# Reshaping a minibinder for an Enterobacteriaceae DNA-binding transcriptional regulator

The target is a DNA-binding transcriptional regulator from Enterobacteriaceae, possibly just one of its domains.

Target sequence: MQLIGHNSYEQIRATLLSMIDWNEELRSRIGVMNYIHQRTRISRSVVAEVLAALRKGGYIEMNKGKLVAINRLPSEY

Starting binder: HNSDEEDEEENQRLKRAMVEVVEELIKKVPDKRERRRLIKELKRIKRIAEDGNIDIVADMAKSLLKAIKR

Predicted complex (target, then binder):
């Protein structure tokens, strides 16, 4: 069952797109879930659920909680 | 439990990590005059990190790192 509202996914998506534009040195040091939570106020559990789904679908790649790549981000969750 | 205090600690930890990345890269800049200029900009980021929004700190860090990569 999906618990994620349209506005929440849009905020998470926008934050991921901003993070991928960071220098690799910065991106490799900052945890994706924690940064998204701190920037958006969306709960850690919701953010983690979305990130896990995006990873499972092959839309993003993460290593040790850090953002490695965005392959494609769907417009809707 | 103390989830609000943990959130504030994590917020400060993330901002501090951003500052550390910038500082590490500034130390590698070979030109002494440019390094001094960048340290001045870093001090501004540090002051904002004390109370500022994390997205502002991230944007400032990103901008300064782009200036280093000349």
């Amino acid at each position: 069952m999906q618990l994620i509202g349209h506005n929440s996914y849009e905020q998470i998506r926008a934050t991921l797109l901003s993070m991928i534009d960071w220098n690799e040195e910065l991106r490799s040091r900052i945890g994706v879930m924690n940064y998204i939570h701190q920037r958006t106020r969306i709960s850690r559990s919701v953010v983690a659920e979305v990130l896990a789904a995006l990873r499972k679908g092959g839309y993003i790649e993460m290593n040790k909680g850090k953002l490695v790549a965005i392959n494609r981000l769907p417009s809707e969750y | 439990h103390n989830s609000d205090e943990e959130d504030e600690e994590e917020n400060q930890r993330l901002k501090r990590a951003m500052v550390e990345v910038v500082e590490e890269l500034i130390k590698k800049v070979p030109d002494k005059r440019e390094r001094r200029r960048l340290i001045k900009e870093l001090k501004r980021i540090k002051r904002i990190a004390e109370d500022g929004n994390i997205d502002i700190v991230a944007d400032m860090a990103k901008s300064l790192l782009k200036a280093i990569k000349r």

All structures and binding changes here are computed predictions, not measurements.

## Step 1

Binder I54, on helix 3, packs against target Y35, Q38 and R39. What does I54→Q do?

It is predicted to diminish binding sharply, and the starting binder remains the working design. No reliable complex emerges. A polar amide is probably a poor substitute for hydrocarbon against the tyrosine ring.

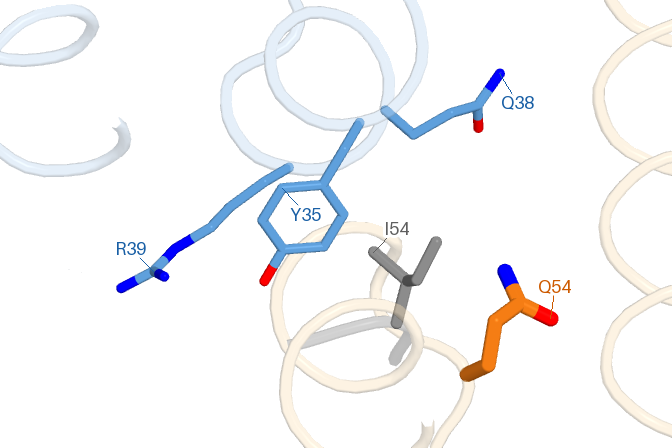
I54→Q laid onto the earlier pose near target Y35, Q38 and R39, with the old side chain gray, the new one orange and target residues blue. Each close-up shows one of several predicted models, with close polar atoms joined by dashes; the text counts only contacts that most of the models share.

## Step 2

On binder helix 1, E10 hydrogen-bonds to target N34, A17 grazes target I30, and M18 lies against target L26, I30 and Y35. How do E10→D, A17→L and M18→K fare together?

The trio is expected to reduce affinity greatly and is dropped. The binder's placement becomes uncertain. Lysine's charge in a hydrophobic patch is a plausible cause, though the other substitutions may contribute.

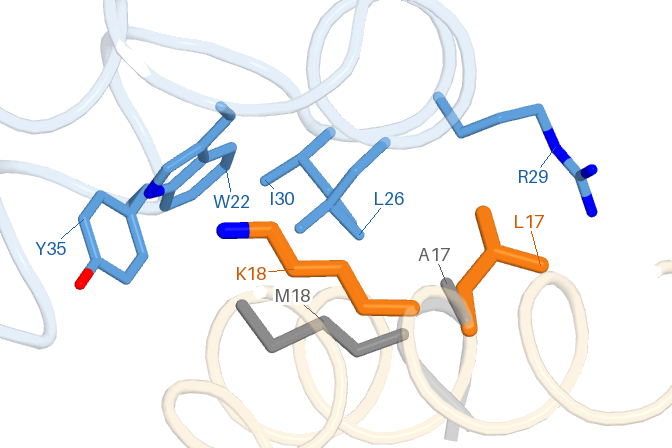
M18→K and A17→L laid onto the earlier pose near target W22, L26, R29, I30 and Y35.

## Step 3

Binder E10 bonds to target N34, and binder V21 rests on target E25, L26 and R29. On helix 3, K62 touches target W22 and forms a salt bridge with target D21. What follows from E10→Y, V21→A and K62→N?

Predicted binding stays about level, so the working design stands. Y10 and A21 only brush the target, and binder E24 loses its salt bridge to target R29. However, N62 packs against target W22 and L26 and hydrogen-bonds to the N23 backbone, while binder K66 bonds to the target's D21 backbone. Gains may offset losses.

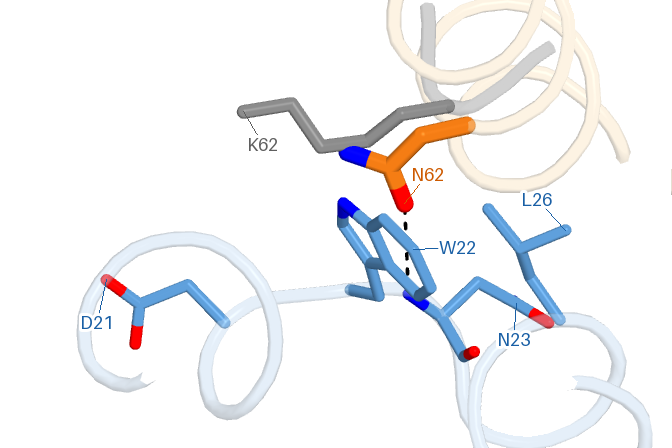
K62→N beside target D21, W22, N23 and L26.

## Step 4

What happens when I54→T changes the binder residue lying against target Y35, Q38 and R39?

A large reduction in affinity is expected, and isoleucine stays. Threonine packs only against Y35, and binder N11 loses its hydrogen bond to target Q38. Although branched like isoleucine, threonine seems too small and polar for this site.

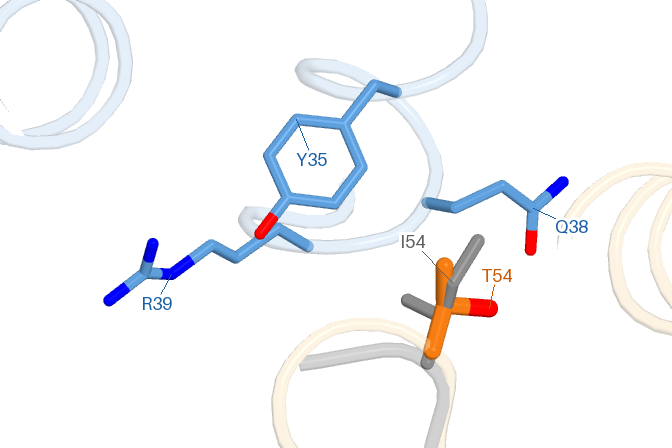
I54→T beside target Y35, Q38 and R39.

## Step 5

Binder L14, on helix 1, contacts target N34 and Q38. Near the end of helix 3, L65 rests on target N23 and K69 skims it. What is the effect of L14→M, L65→F and K69→R?

Together they are predicted to diminish binding severely, and none is kept. M14 extends its contacts to target I30 and Y35, F65 stays on N23, and R69 makes no lasting contact. Binder N11 loses its hydrogen bond to target Q38, and binder E24 approaches the like-charged target E25. The new side chains may shift the fit, but no single culprit can be identified.

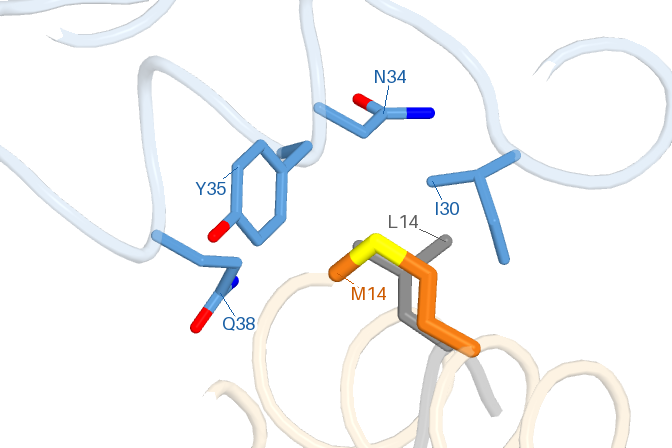
L14→M beside target I30, N34, Y35 and Q38.

## Step 6

Binder N11, on helix 1, packs against target Q38 and hydrogen-bonds to it. How does N11→D compare?

Affinity is expected to hold roughly steady, and the working design keeps asparagine. Aspartate hardly reaches Q38, which suggests that this hydrogen bond is dispensable on its own.

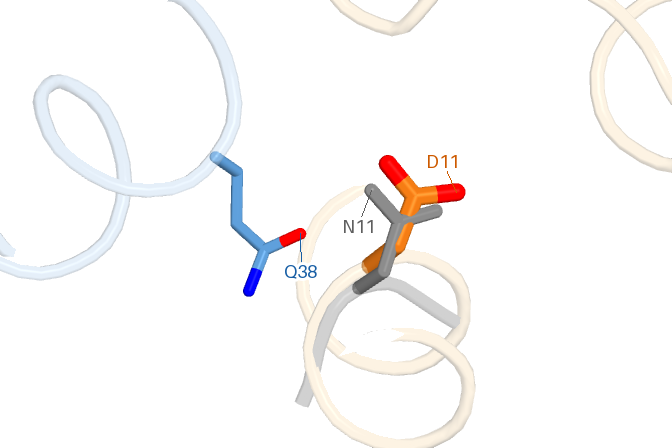
N11→D beside target Q38.

## Step 7

Binder E24, on helix 1, forms a salt bridge with target R29. What comes of E24→A?

Little change in binding is predicted, and the substitution is not adopted. Alanine has no persistent target contact, while binder A17 now packs against R29. The salt bridge appears optional, perhaps because water competes for both charges.

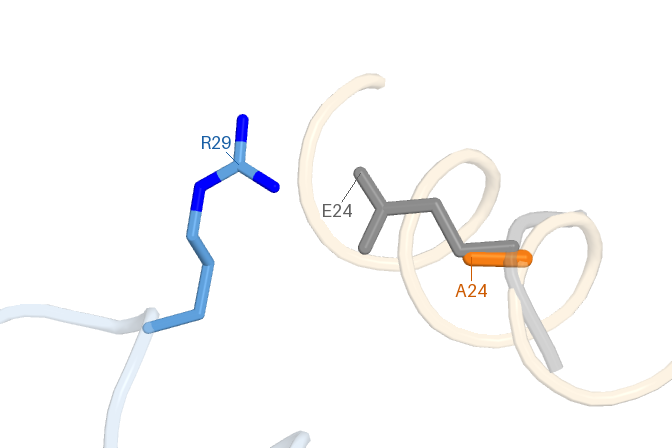
E24→A near target R29.

## Step 8

Binder A58, on helix 3, sits against target W22 and Y35. How does the interface respond to A58→W?

Tryptophan is expected to reduce affinity drastically, so alanine stays. The model finds no dependable binding arrangement. Alanine's methyl group already meets both rings, likely leaving no room for another.

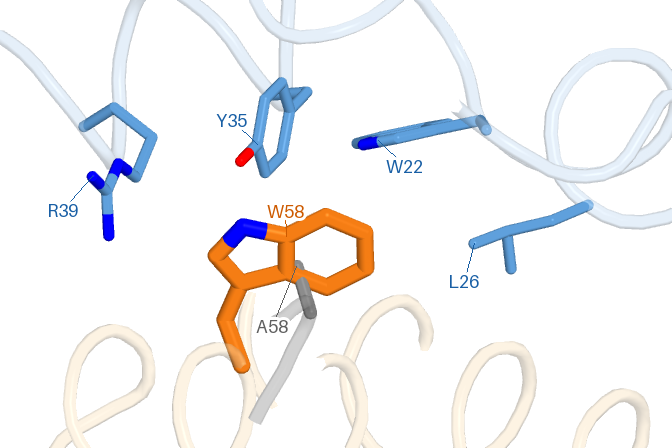
A58→W among target W22, L26, Y35 and R39.

## Step 9

Binder V21 packs against target E25, L26 and R29. What does V21→Y bring?

It is predicted to diminish binding steeply and is discarded. The complex has no well-defined pose. Since alanine was tolerated here within step 3's combination, excess bulk is the likely problem.

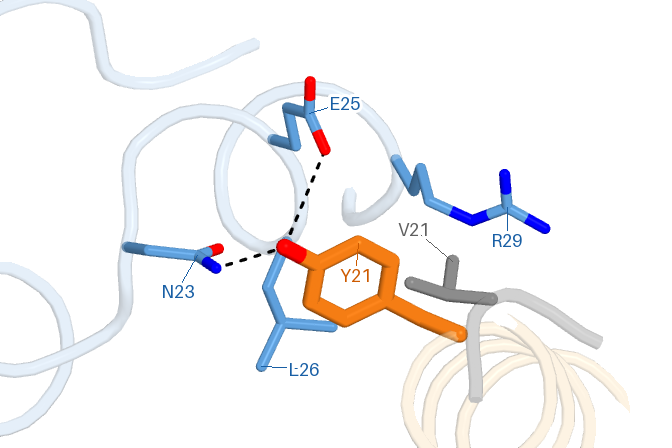
V21→Y among target N23, E25, L26 and R29.

## Step 10

Binder L38, on helix 2, has no sustained contact with the target. What is the result of L38→F?

This substitution is expected to enhance affinity, and the variant becomes the working design. Phenylalanine makes no steady target contact either, so the interface does not explain the gain. It might alter packing among the binder's own helices.

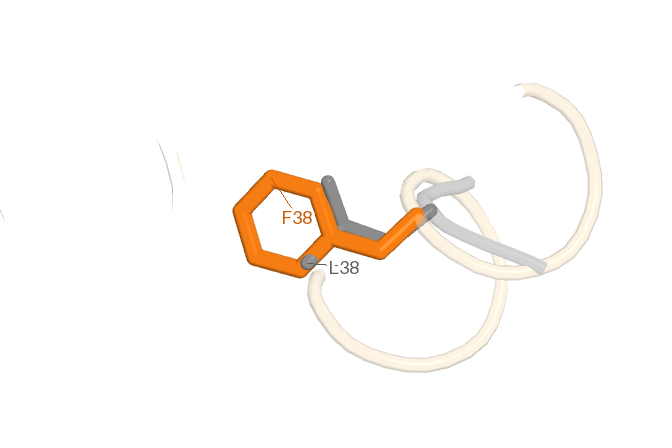
L38→F, with no target residue near enough to draw.

## Step 11

Binder D31 lies in a loop, without regular target contact. How does D31→N fare?

Binding is predicted to remain much the same, and the working design is unchanged. N31 also stays off the target, although binder K69 now touches target E25. The loop's negative charge seems to matter little.

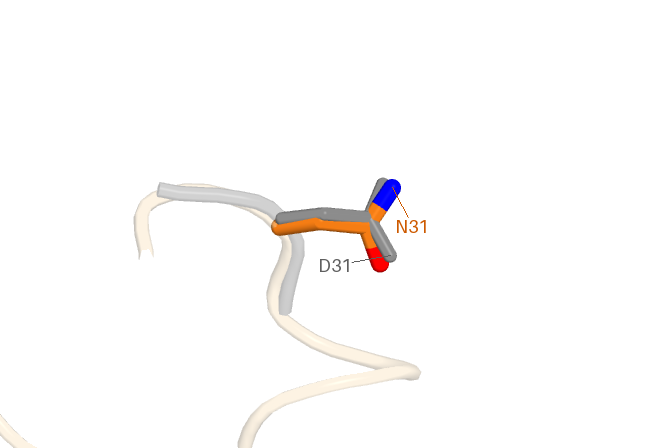
D31→N, with no target residue close enough to show.

## Step 12

Binder L14 lies against target N34 and Q38. What happens with L14→E?

Affinity is expected to fall a long way, so leucine is retained. No trustworthy pose results. Although both partners are polar, covering a carboxylate between the helices probably costs it favorable interactions with water.

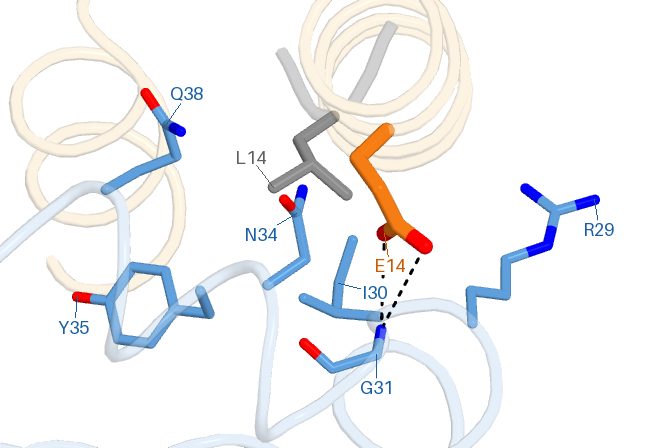
L14→E among target R29, I30, G31, N34, Y35 and Q38.

## Step 13

Binder E24 still pairs with target R29. What does E24→L do?

It is predicted to diminish binding heavily and is set aside. The binder's position can no longer be assigned with confidence. Losing the salt bridge is not a sufficient explanation, because alanine lost it too. Leucine's hydrophobic bulk may be unwelcome here, but the contacts do not settle this.

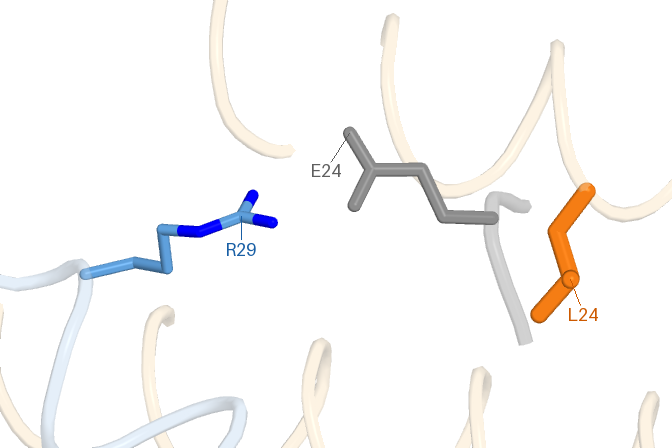
E24→L laid onto the earlier pose near target R29.

## Step 14

Binder D7, on helix 1, has hydrogen bonds to target H37 and Q38 and a salt bridge to target R44. Binder N11 also bonds to Q38, while D55, on helix 3, rests on target R39. How do D7→H, N11→R and D55→F perform?

The set is expected to reduce affinity substantially and is not kept. H7 contacts H37 and Q38 but lacks the salt bridge, R11 scarcely meets Q38, and F55 stays against R39. Removing two acids and adding an arginine may suit this arginine-rich surface poorly, though their effects cannot be separated.

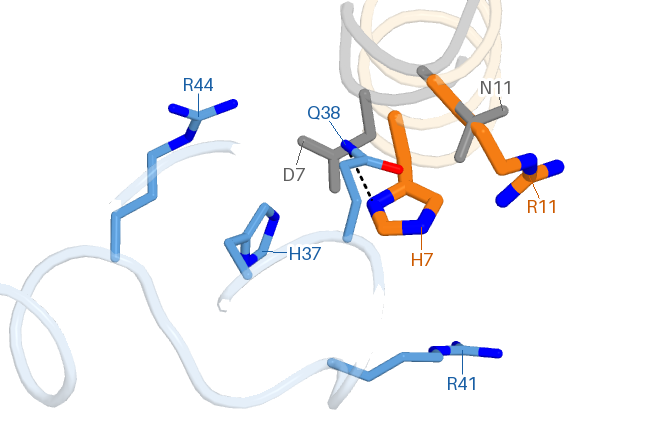
D7→H and N11→R near target H37, Q38, R41 and R44.

## Step 15

Binder D7 engages target H37, Q38 and R44. Binder L25, on helix 1, touches target E25, and binder D55 touches target R39. What follows from D7→E, L25→Q and D55→G?

The combination is predicted to boost binding, and all three join F38 in the working design. E7 hydrogen-bonds to H37 and Q38 and preserves the R44 salt bridge. Q25 stays against target E25, while G55 only grazes target Y35 and R39. Glutamate's longer reach or glutamine's polarity beside an acid could help, but no substitution can be credited individually.

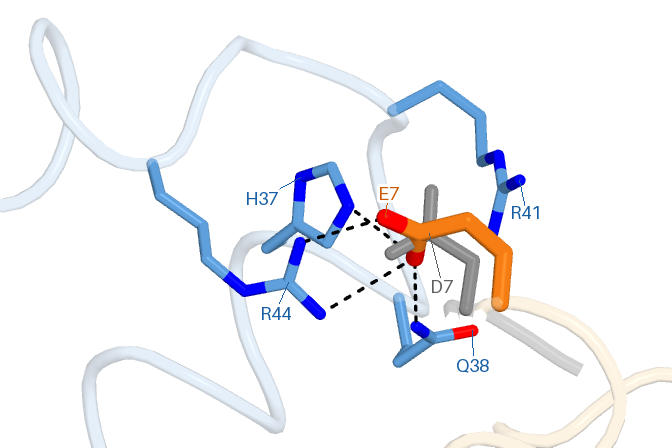
D7→E near target H37, Q38, R41 and R44.

## Step 16

Binder E10 hydrogen-bonds to target N34, and binder L14 contacts target N34 and Q38. On helix 3, K66 lightly touches target D21 and N23. What do E10→H, L14→A and K66→M change?

Expected affinity is essentially unaltered, and the working design stands. H10 retains a backbone hydrogen bond with N34, A14 just brushes target I30 and N34, and M66 skims N23. In this combination, position 14 seems to tolerate shrinking better than it tolerated a charge.

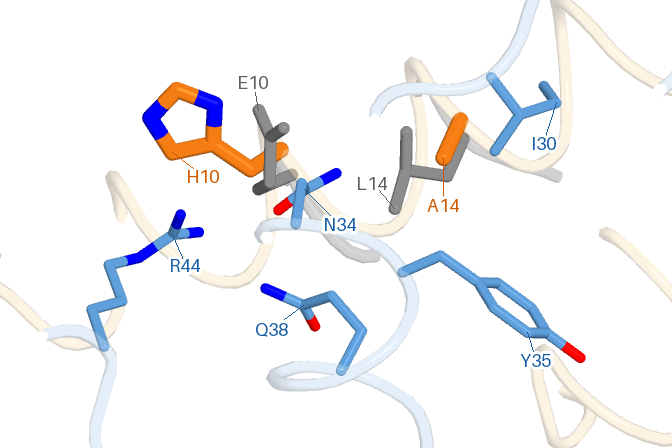
E10→H and L14→A near target I30, N34, Y35, Q38 and R44.

## Step 17

Binder E7 bonds to target H37, Q38 and R44, binder E10 to target N34, and binder A58 meets target W22 and Y35. What comes of E7→K, E10→L and A58→R?

They are predicted to diminish binding greatly and are dropped. No convincing complex is modelled. Lysine could repel R44, and arginine could crowd the aromatic pair, as tryptophan apparently did. The blame cannot be divided among the three.

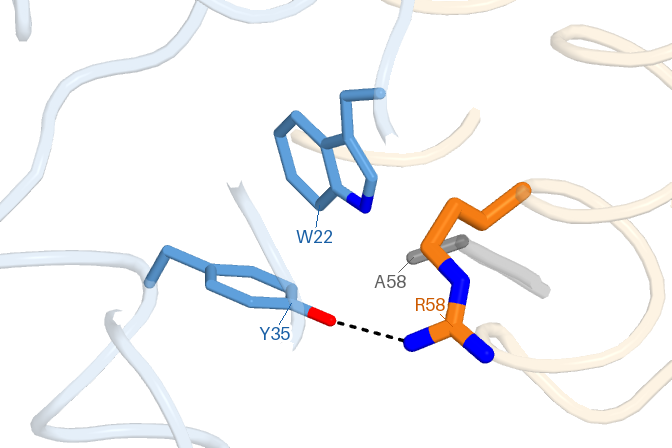
A58→R beside target W22 and Y35.

## Step 18

Binder I54 packs against target Y35, Q38 and R39. How does I54→L compare?

Affinity is expected to be about the same, so the working design keeps isoleucine. Leucine contacts Y35 and R39 but no longer packs against Q38, and binder M18 gains contact with target W22. Alongside the glutamine and threonine results, this suggests that hydrophobic volume matters more than exact branching.

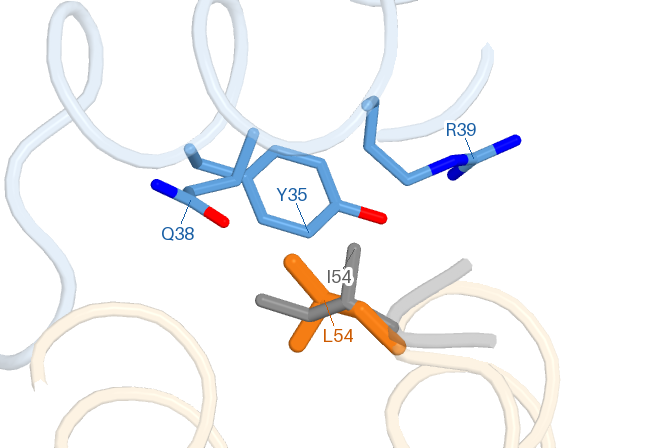
I54→L beside target Y35, Q38 and R39.

## What the predictions favor

The best design overall comes from step 15 and carries D7→E, L25→Q, D55→G and L38→F. It has a confidently modelled interface and is predicted to bind better than the starting binder.

Final binder: HNSDEEEEEENQRLKRAMVEVVEEQIKKVPDKRERRRFIKELKRIKRIAEDGNIGIVADMAKSLLKAIKR

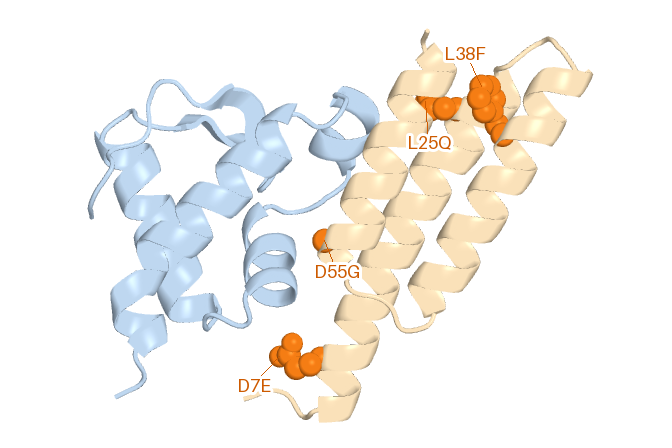
The final complex, with the target pale blue, the binder pale orange and side chains that differ from the start as orange spheres.

The predictions favor a close-fitting nonpolar center, supplied by binder helices 1 and 3, over target W22, L26, I30 and Y35. Binder position 54 suits isoleucine or leucine, but not glutamine or threonine. Position 58 favors tiny alanine, and position 21 a compact residue such as valine. Position 14 does well with leucine and poorly with glutamate. M18 covers the hydrophobic patch in every working design, although it is never changed alone.

Around that center, the predictions favor an acid at binder position 7, facing target H37, Q38 and R44, though this evidence comes from combined substitutions. The polar contacts of binder E10, N11, E24 and K62 appear more negotiable, but position 24 fares badly with leucine. Away from the interface, phenylalanine is favored at binder position 38, for reasons the contacts do not reveal.

The main things to avoid are large rings at binder positions 21 and 58, polar or charged groups in the nonpolar center and, more tentatively, added positive charge near the target's arginines.